Researcher: Which surface does the nanobody cover on this DUF1828 domain-containing protein from Betaproteobacteria?

Target sequence: MNCANLLENLGFDCAPRENGALRLWSPFTFDDGEHLGLFLEPLGDDRWLVTDHADTLMHASALGAKLSKPRLEGIRKRFPAVNLSDGGALRATAAQADLPSVVAAVLNTAIAISHSEASWLPKAGEERFIQSVGRELQSVAGAHLQRNVSVQGVSGHQLEFPLVIDLPDVGRHYIQPVASGDEHVDWGNVYKAGGKMLDLKSAGADEHQRIVVIEDMPGDEELGKAITFLSVTTSVLLFSHRMQWLERFRLAA

Starting nanobody: QVQLVESGGSLVQPGGSLRLSCAASGRTFSIKSMGWFRQAPGKEREFVAAITWSDGSTNYADSAKGRFTLSRDNTKNTVYLQMNSLKPDDTAVYYCAALAAEVVSPYSNYYVYWGQGTQVTVSS

Structure prediction before any mutation:
Amino acid sequence: MNCANLLENLGFDCAPRENGALRLWSPFTFDDGEHLGLFLEPLGDDRWLVTDHADTLMHASALGAKLSKPRLEGIRKRFPAVNLSDGGALRATAAQADLPSVVAAVLNTAIAISHSEASWLPKAGEERFIQSVGRELQSVAGAHLQRNVSVQGVSGHQLEFPLVIDLPDVGRHYIQPVASGDEHVDWGNVYKAGGKMLDLKSAGADEHQRIVVIEDMPGDEELGKAITFLSVTTSVLLFSHRMQWLERFRLAA
Amino acid sequence: QVQLVESGGSLVQPGGSLRLSCAASGRTFSIKSMGWFRQAPGKEREFVAAITWSDGSTNYADSAKGRFTLSRDNTKNTVYLQMNSLKPDDTAVYYCAALAAEVVSPYSNYYVYWGQGTQVTVSS
């Protein structure tokens, strides 16, 4: 094995396509093992378009990731030499002499996106916020904090609560964190929490026992609506104001 | 539906005192905290003070600390803003607002119920 043989065998594959275009596959993969690839399209006069035809962001979307305006603008800001179209395509143009370096730049952008897509999944966001609320409650409730508690609802279904605190003289608190989606209220999370808490209410838990902690942001114009909706069946707490309510969960205050 | 009605706004001399009231009616069980905001002509609405329904915890804007006192009467669903040492800069329409969460927040977009306002004028 020498450097020439090594480079030839890295796993790049390039095949001709219609109208003088080239299809490039790289040895780099998404987390699921699918290979990252690009299209090289001639523009005439020894110029080329290098693009992924939105395949990179479409892969993230197919996994359930939400491609919000802030996330897209973050990509544009981080990789200004590569254009991100409104349709989600990575694009750059190159003169023939610059084609290899432009291919590398577009591929580098696609690789960076591929590393980010897991953190964009709704389930990852929920788990992150549950851990954040749990860490804060652990600091005041200690051994009284329980995690992943099953409770039988009136429907007969087992209701899973990520956080439960038992306080003497006050009773059990069932705590459901509600994560935001991309700096705004995630109404899916709001409705899911509301439905779960309604089932728990029908099984006999009091309002002070049914607690929702919303991941709030001051600039979110829909927050008042989400608070009002959840307040029908729960006590609503706001994570950004946690210094106002954490101490209520401390046994030896 | 919740209705908030402010009262007690008037003309008062600098250094004077004034007590504002806000009575809540309707489906008041959803109210967990109440507060006061104010808006002077040509200015944006600003936070003054808020109080929780359950334990009476308060939060005051810096401009109100030491001069204004917020209290509540849960049996009458009413909050009171006692304003002392009034200054011309306190001239504004004072709005009562209610929040369905157990927090005292300075962020007006969190409050969903609003009164019509009561005018306070501090002038010699």

Modeller: It covers a patch near the end of the target sequence: the helix carrying I227, the strand from S235 to L238, loops around P218 and H241, and the helix carrying Q244. CDR3 makes most of the contacts, while CDR1's K32 forms a salt bridge with the target's E207. All structures and binding outcomes here are computed, with no experiment behind them. Numbering runs sequentially along each chain, so numbers above 124 always mean the target.

Researcher: Take the best design so far as the parent each time. What do A100→G and V104→T do?

Modeller: This mutant scores above the start and becomes the parent. In CDR3, T104 keeps valine's backbone hydrogen bond to the target's Q244 and adds a side-chain bond through its hydroxyl. G100, like alanine, only grazes the target. Nearby, the binder's E102 gains a hydrogen bond to S235, and Y110 meets M217. The threonine plausibly helps, though neither change is isolated.

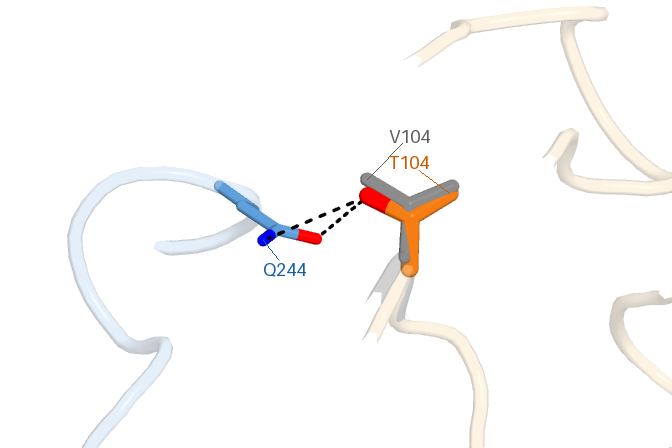
V104→T beside Q244, with the old side chain gray, the new one orange and target residues blue. Throughout, dashed lines are the polar contacts of just the one model drawn; the discussion ignores those that don't recur across predictions.

Researcher: How about S30→N, S105→I and Y107→R?

Modeller: The predicted effect is strongly negative, and no reliable pose emerges. In the parent, CDR1's S30 only brushes S231, but in CDR3, S105 hydrogen-bonds to the target's H241 and Y107 lies against P218 and H241. Losing both a hydroxyl and a ring around that histidine may be the cost.

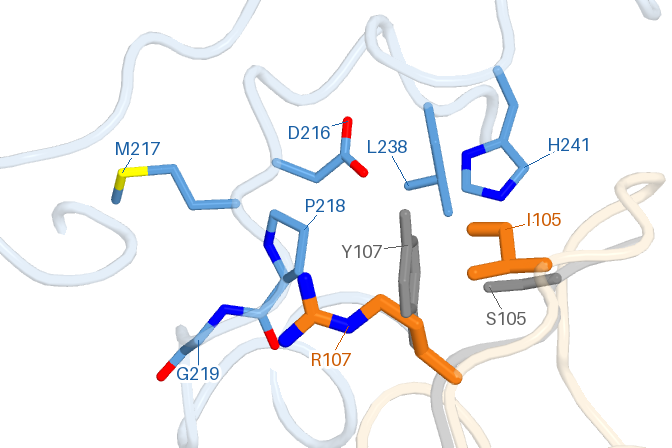
Y107→R and S105→I laid onto the parent's pose, near target P218, L238 and H241.

Researcher: And F29→L, Y110→F and Y113→I?

Modeller: The mutant underperforms badly in silico. The parent's Y110 hydrogen-bonds to D216 and nestles among M217, P218, L223 and L238. F110 lacks the hydroxyl, and the binder lands in a different pose, with that ring against the target's A54, L57, M58 and S61. Binder positions 29 and 113 have little or no contact either way, making the tyrosine the likeliest cause.

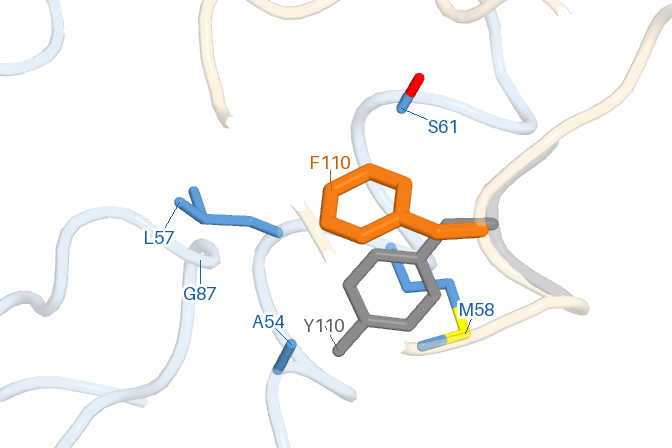
Y110→F with the old binder laid onto the new pose, near target A54, L57, M58 and S61.

Researcher: What if Y110→F comes with V112→I?

Modeller: It scores far below the parent, without a trustworthy placement. The bond to the target's D216 is again impossible. V112, in CDR3, normally rests on the helix at G224, where a longer branch could be crowded, so either change may contribute.

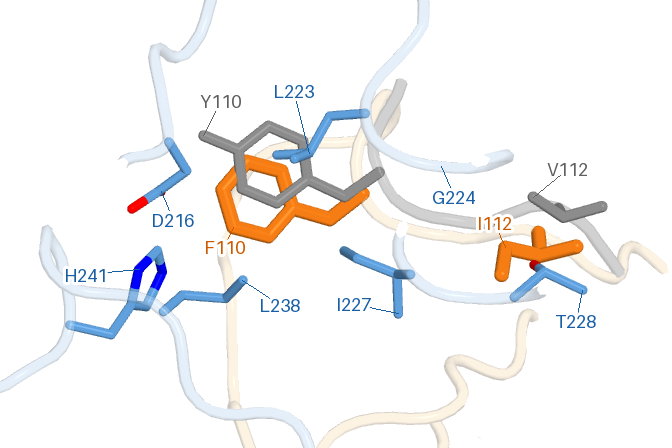
Y110→F and V112→I laid onto the parent's pose, near target D216, L223 and G224.

Researcher: What about E102→D, Y110→M and V112→T?

Modeller: The predicted effect is heavily negative, and the pose is uncertain. The parent's E102 pairs its backbone with the target's V236, hydrogen-bonds to S235 and forms a salt bridge with R248. Aspartate shortens its reach, methionine drops the ring and hydroxyl of Y110, and threonine brings a polar group to G224. Their effects can't be separated.

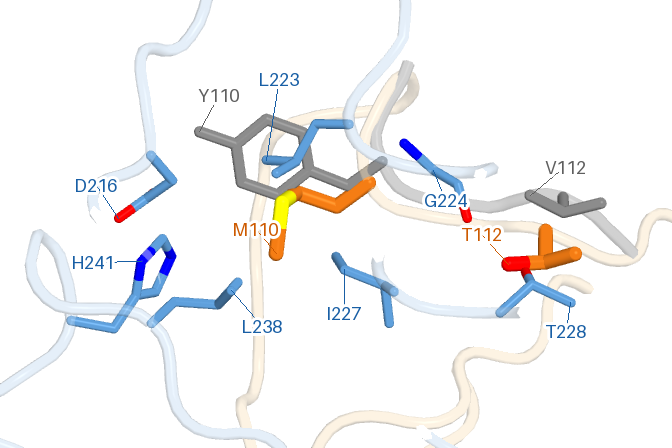
Y110→M and V112→T laid onto the parent's pose, near target D216, G224 and L238.

Researcher: What does P106→E do?

Modeller: It outperforms the parent in silico and takes its place. Proline at this CDR3 position makes only glancing contact with the target's H241, whereas glutamate hydrogen-bonds to it. A carboxylate is a good acceptor for histidine, which likely explains the gain, although removing proline also frees the backbone.

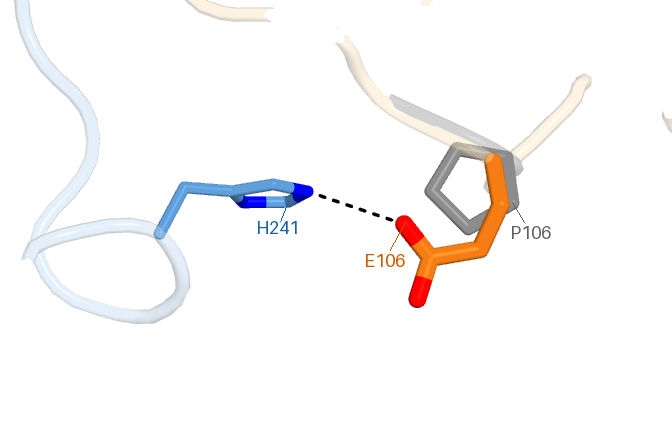
P106→E beside target H241.

Researcher: How do E102→Y and Y110→N fare?

Modeller: Far below the parent is where they score, with no dependable pose. Tyrosine at 102 gives up the charge pairing with the target's R248. Asparagine at 110 can hydrogen-bond, but is probably too short and polar to replace a ring that spans L223, I227 and L238 on its way to D216.

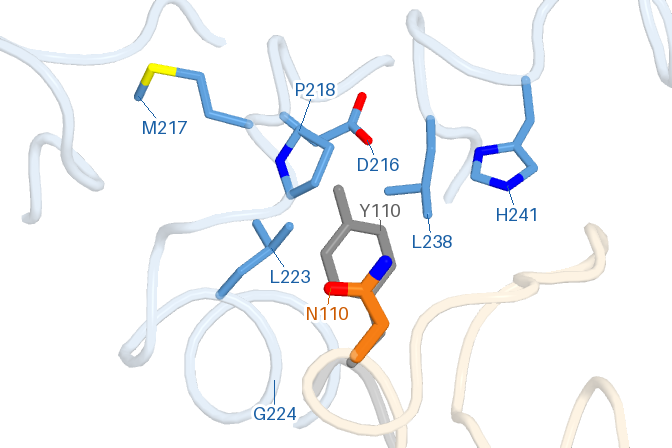
Y110→N laid onto the parent's pose, near target D216, L223 and L238.

Researcher: And Y107→W alone?

Modeller: The predicted effect is sharply negative, and the binder has no convincing placement. Tyrosine fits against the target's P218 and H241. Tryptophan is also aromatic, so aromaticity alone seems insufficient; its larger ring system may not fit there.

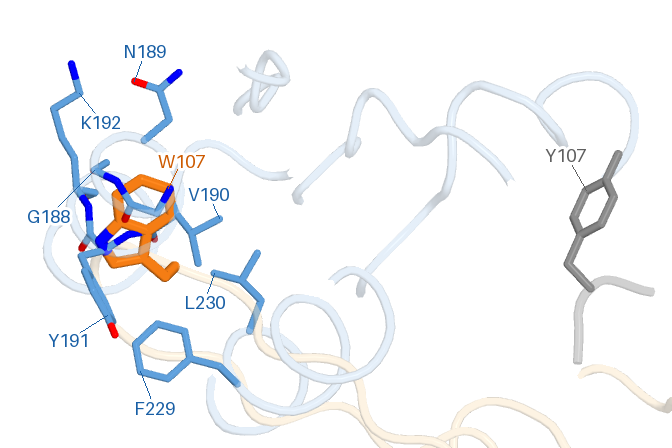
Y107→W laid onto the parent's pose, with target W187, Y191, F229 and L230 among the residues drawn.

Researcher: What happens with S30→A and Y110→F?

Modeller: The pair underperforms severely in silico, leaving the pose unresolved. The binder's S30 scarcely meets S231, whereas Y110 bonds to D216. Each change removes a hydroxyl, but the shared Y110→F in several poor mutants points toward the tyrosine's.

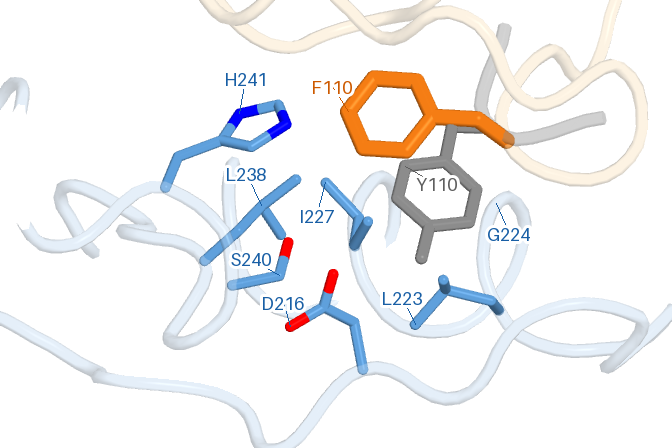
Y110→F near target D216, L223, I227 and L238.

Researcher: How about E102→D with Y110→V?

Modeller: This scores well below the parent, a large drop. D102 retains the backbone pairing with V236 and the salt bridge to R248, though it loses S235. V110 reaches only L223 and I227, leaving D216, P218 and L238. The binder's Y107 and N109 also lose hold of P218, suggesting that Y110 helps seat its neighbours on that target loop.

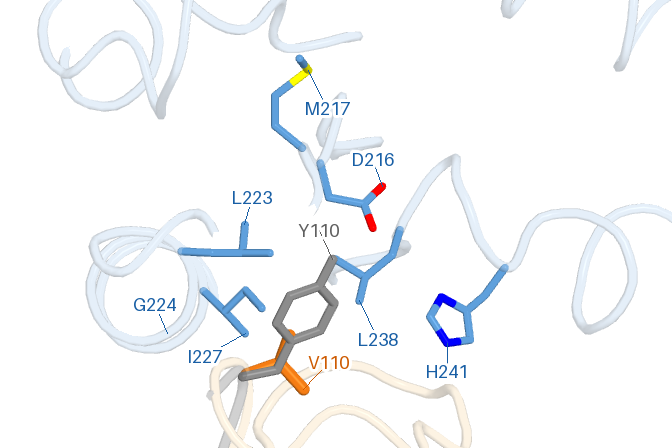
Y110→V near target D216, L223 and I227.

Researcher: What about E102→S by itself?

Modeller: The predicted effect is neutral, so the parent stays. Serine loses the S235 contacts and the salt bridge, but its backbone pairs with the target's V236 and hydrogen-bonds to R248. The binder's V103 also gains contact with Q244 and W245. Either the charge matters little or this packing compensates.

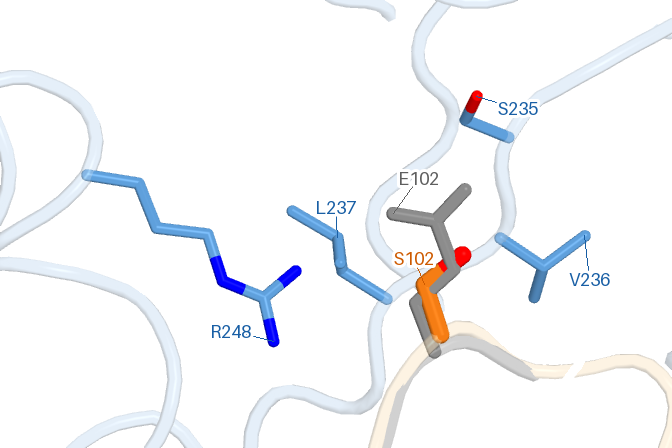
E102→S near target S235, V236 and R248.

Researcher: And E102→S with L99→F and G100→A?

Modeller: That mutant scores far below the parent. S102 bonds as it does alone. F99 adds L238 to leucine's contact with the target's I227, and A100 now presses on I227. V103 gains W245, and T104 a backbone bond to H241. These contacts don't explain the drop, but since serine alone is neutral, the added bulk at 99 or 100 is suspect.

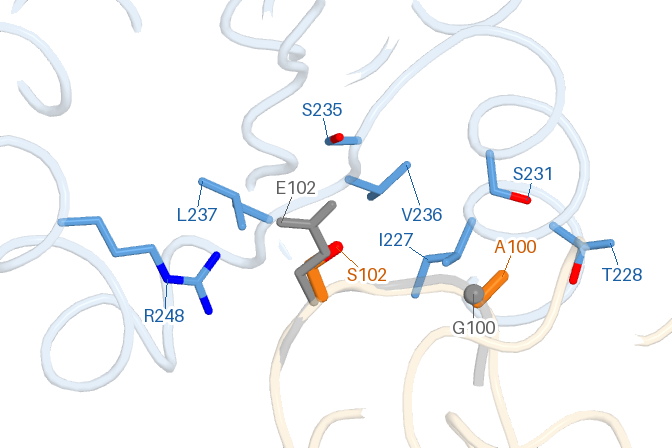
E102→S and G100→A near target I227, S231, V236 and R248.

Researcher: What of L99→S, Y107→T and V112→I?

Modeller: They underperform by a wide margin in silico, and no pose is credible. Serine removes the greasy side chain covering the target's I227, threonine removes the ring against P218 and H241, and isoleucine adds bulk at G224. Any of these could hurt.

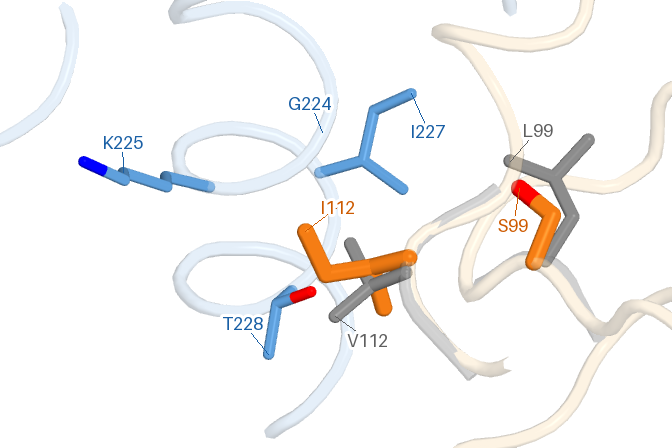
V112→I and L99→S laid onto the parent's pose, near target G224, I227 and T228.

Researcher: How does I31→T, E102→S and Y113→T turn out?

Modeller: The predicted effect is positive, and this becomes the parent. S102 again uses its backbone to hold V236 and R248. The binder's V103 trades H241 for Q244 and W245, and S30 settles against S231. Neither threonine, in CDR1 or CDR3, steadily touches the target; I31 didn't either, and Y113 only skimmed T228. As E102→S alone is neutral, they may help indirectly by adjusting the loops.

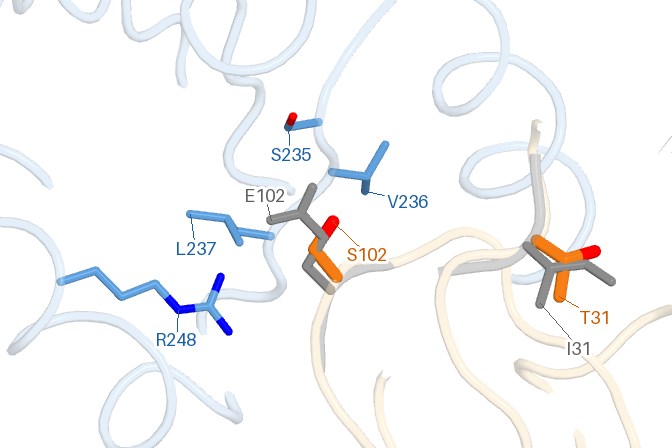
E102→S and I31→T, with target S235, V236 and R248.

Researcher: What about A101→L, S102→Y and V103→N?

Modeller: The mutant scores far below the parent and has no well-defined pose. A101 normally sits against the target's V236 and L238, and V103 against L238, Q244 and W245. Adding bulk along the strand and making a hydrophobic contact polar could each disturb the backbone pairing between those positions.

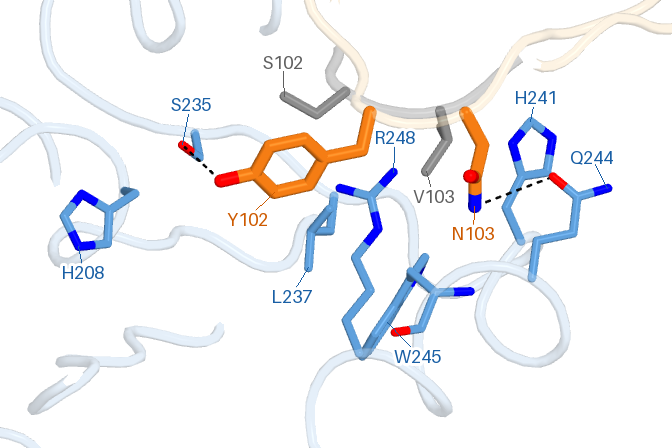
V103→N and S102→Y laid onto the parent's pose, near target S235, Q244, W245 and R248.

Researcher: And S102→A with Y107→E?

Modeller: The predicted effect is negative and large. A102 keeps serine's backbone bonds, but E107 hardly reaches the target's P218 and leaves H241. The binder's E106 loses its bond to H241 too, and V103 shifts from Q244 and W245 back to that histidine. The missing ring is the likelier cause.

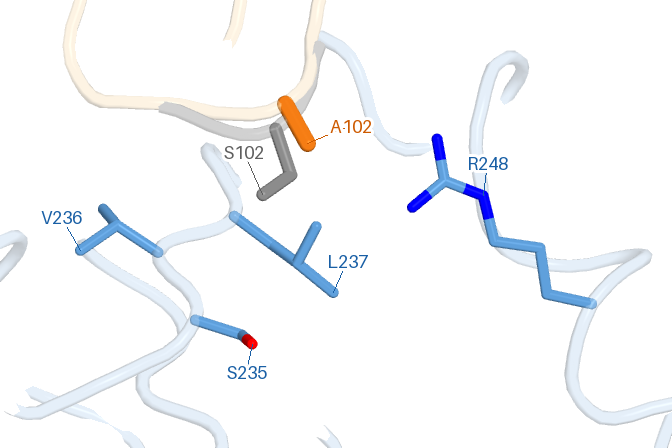
S102→A near target S235, V236 and R248.

Researcher: What does A101→L do alone?

Modeller: It greatly underperforms the parent in silico, with no believable pose. Alanine's methyl group tucks against the target's V236 and L238. Leucine suits that hydrophobic chemistry but probably lacks room, which could also account for the drop when it accompanies S102→Y and V103→N.

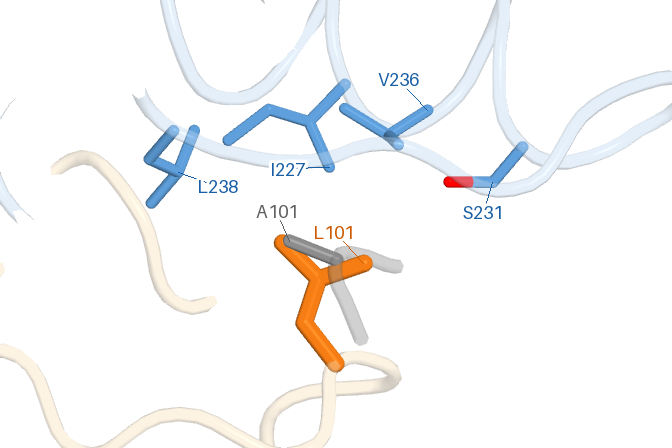
A101→L near target I227, V236 and L238.

Researcher: Which design is best overall?

Modeller: The one carrying I31→T, A100→G, E102→S, V104→T, P106→E and Y113→T. It scores far above the start, with a confidently predicted interface.

Its sequence is: QVQLVESGGSLVQPGGSLRLSCAASGRTFSTKSMGWFRQAPGKEREFVAAITWSDGSTNYADSAKGRFTLSRDNTKNTVYLQMNSLKPDDTAVYYCAALGASVTSEYSNYYVTWGQGTQVTVSS

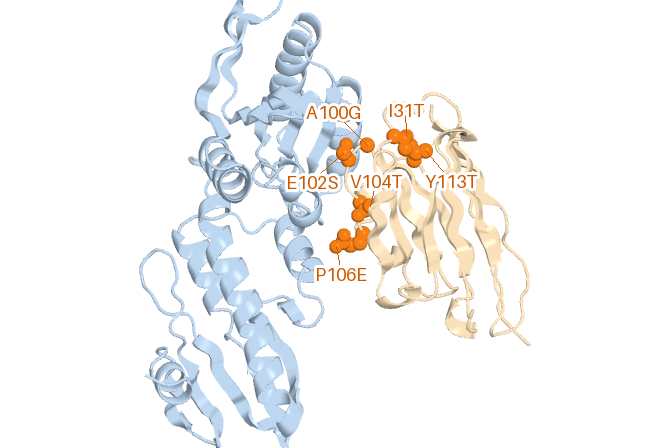
The whole final complex, with the target pale blue, the binder pale orange and side chains that differ from the start as orange spheres.

Researcher: So what does this target want from a binder?

Modeller: The predictions favor a CDR3 that fits closely along the target's strand. That means a small A101 against V236 and L238, backbone pairing at 102, where serine does as well as glutamate, and hydrophobic V103 beside W245. L99 and V112 cover the helix at I227 and G224, with G100 keeping that stretch compact.

They also favor tyrosine at 107, against P218 and H241, and at 110, where the ring covers a hydrophobic patch and the hydroxyl reaches D216. Every mutant replacing either tyrosine scores far lower, though changes at 110 always come with others. Polar side chains complete the interface: T104 for Q244, S105 and E106 for H241, N109 for the backbone of P218 and D220, and K32 for E207.

On these predictions, avoid leucine at 101 and tryptophan at 107, and be wary of extra bulk at 99, 100 or 112 and of losing the hydroxyl at 110.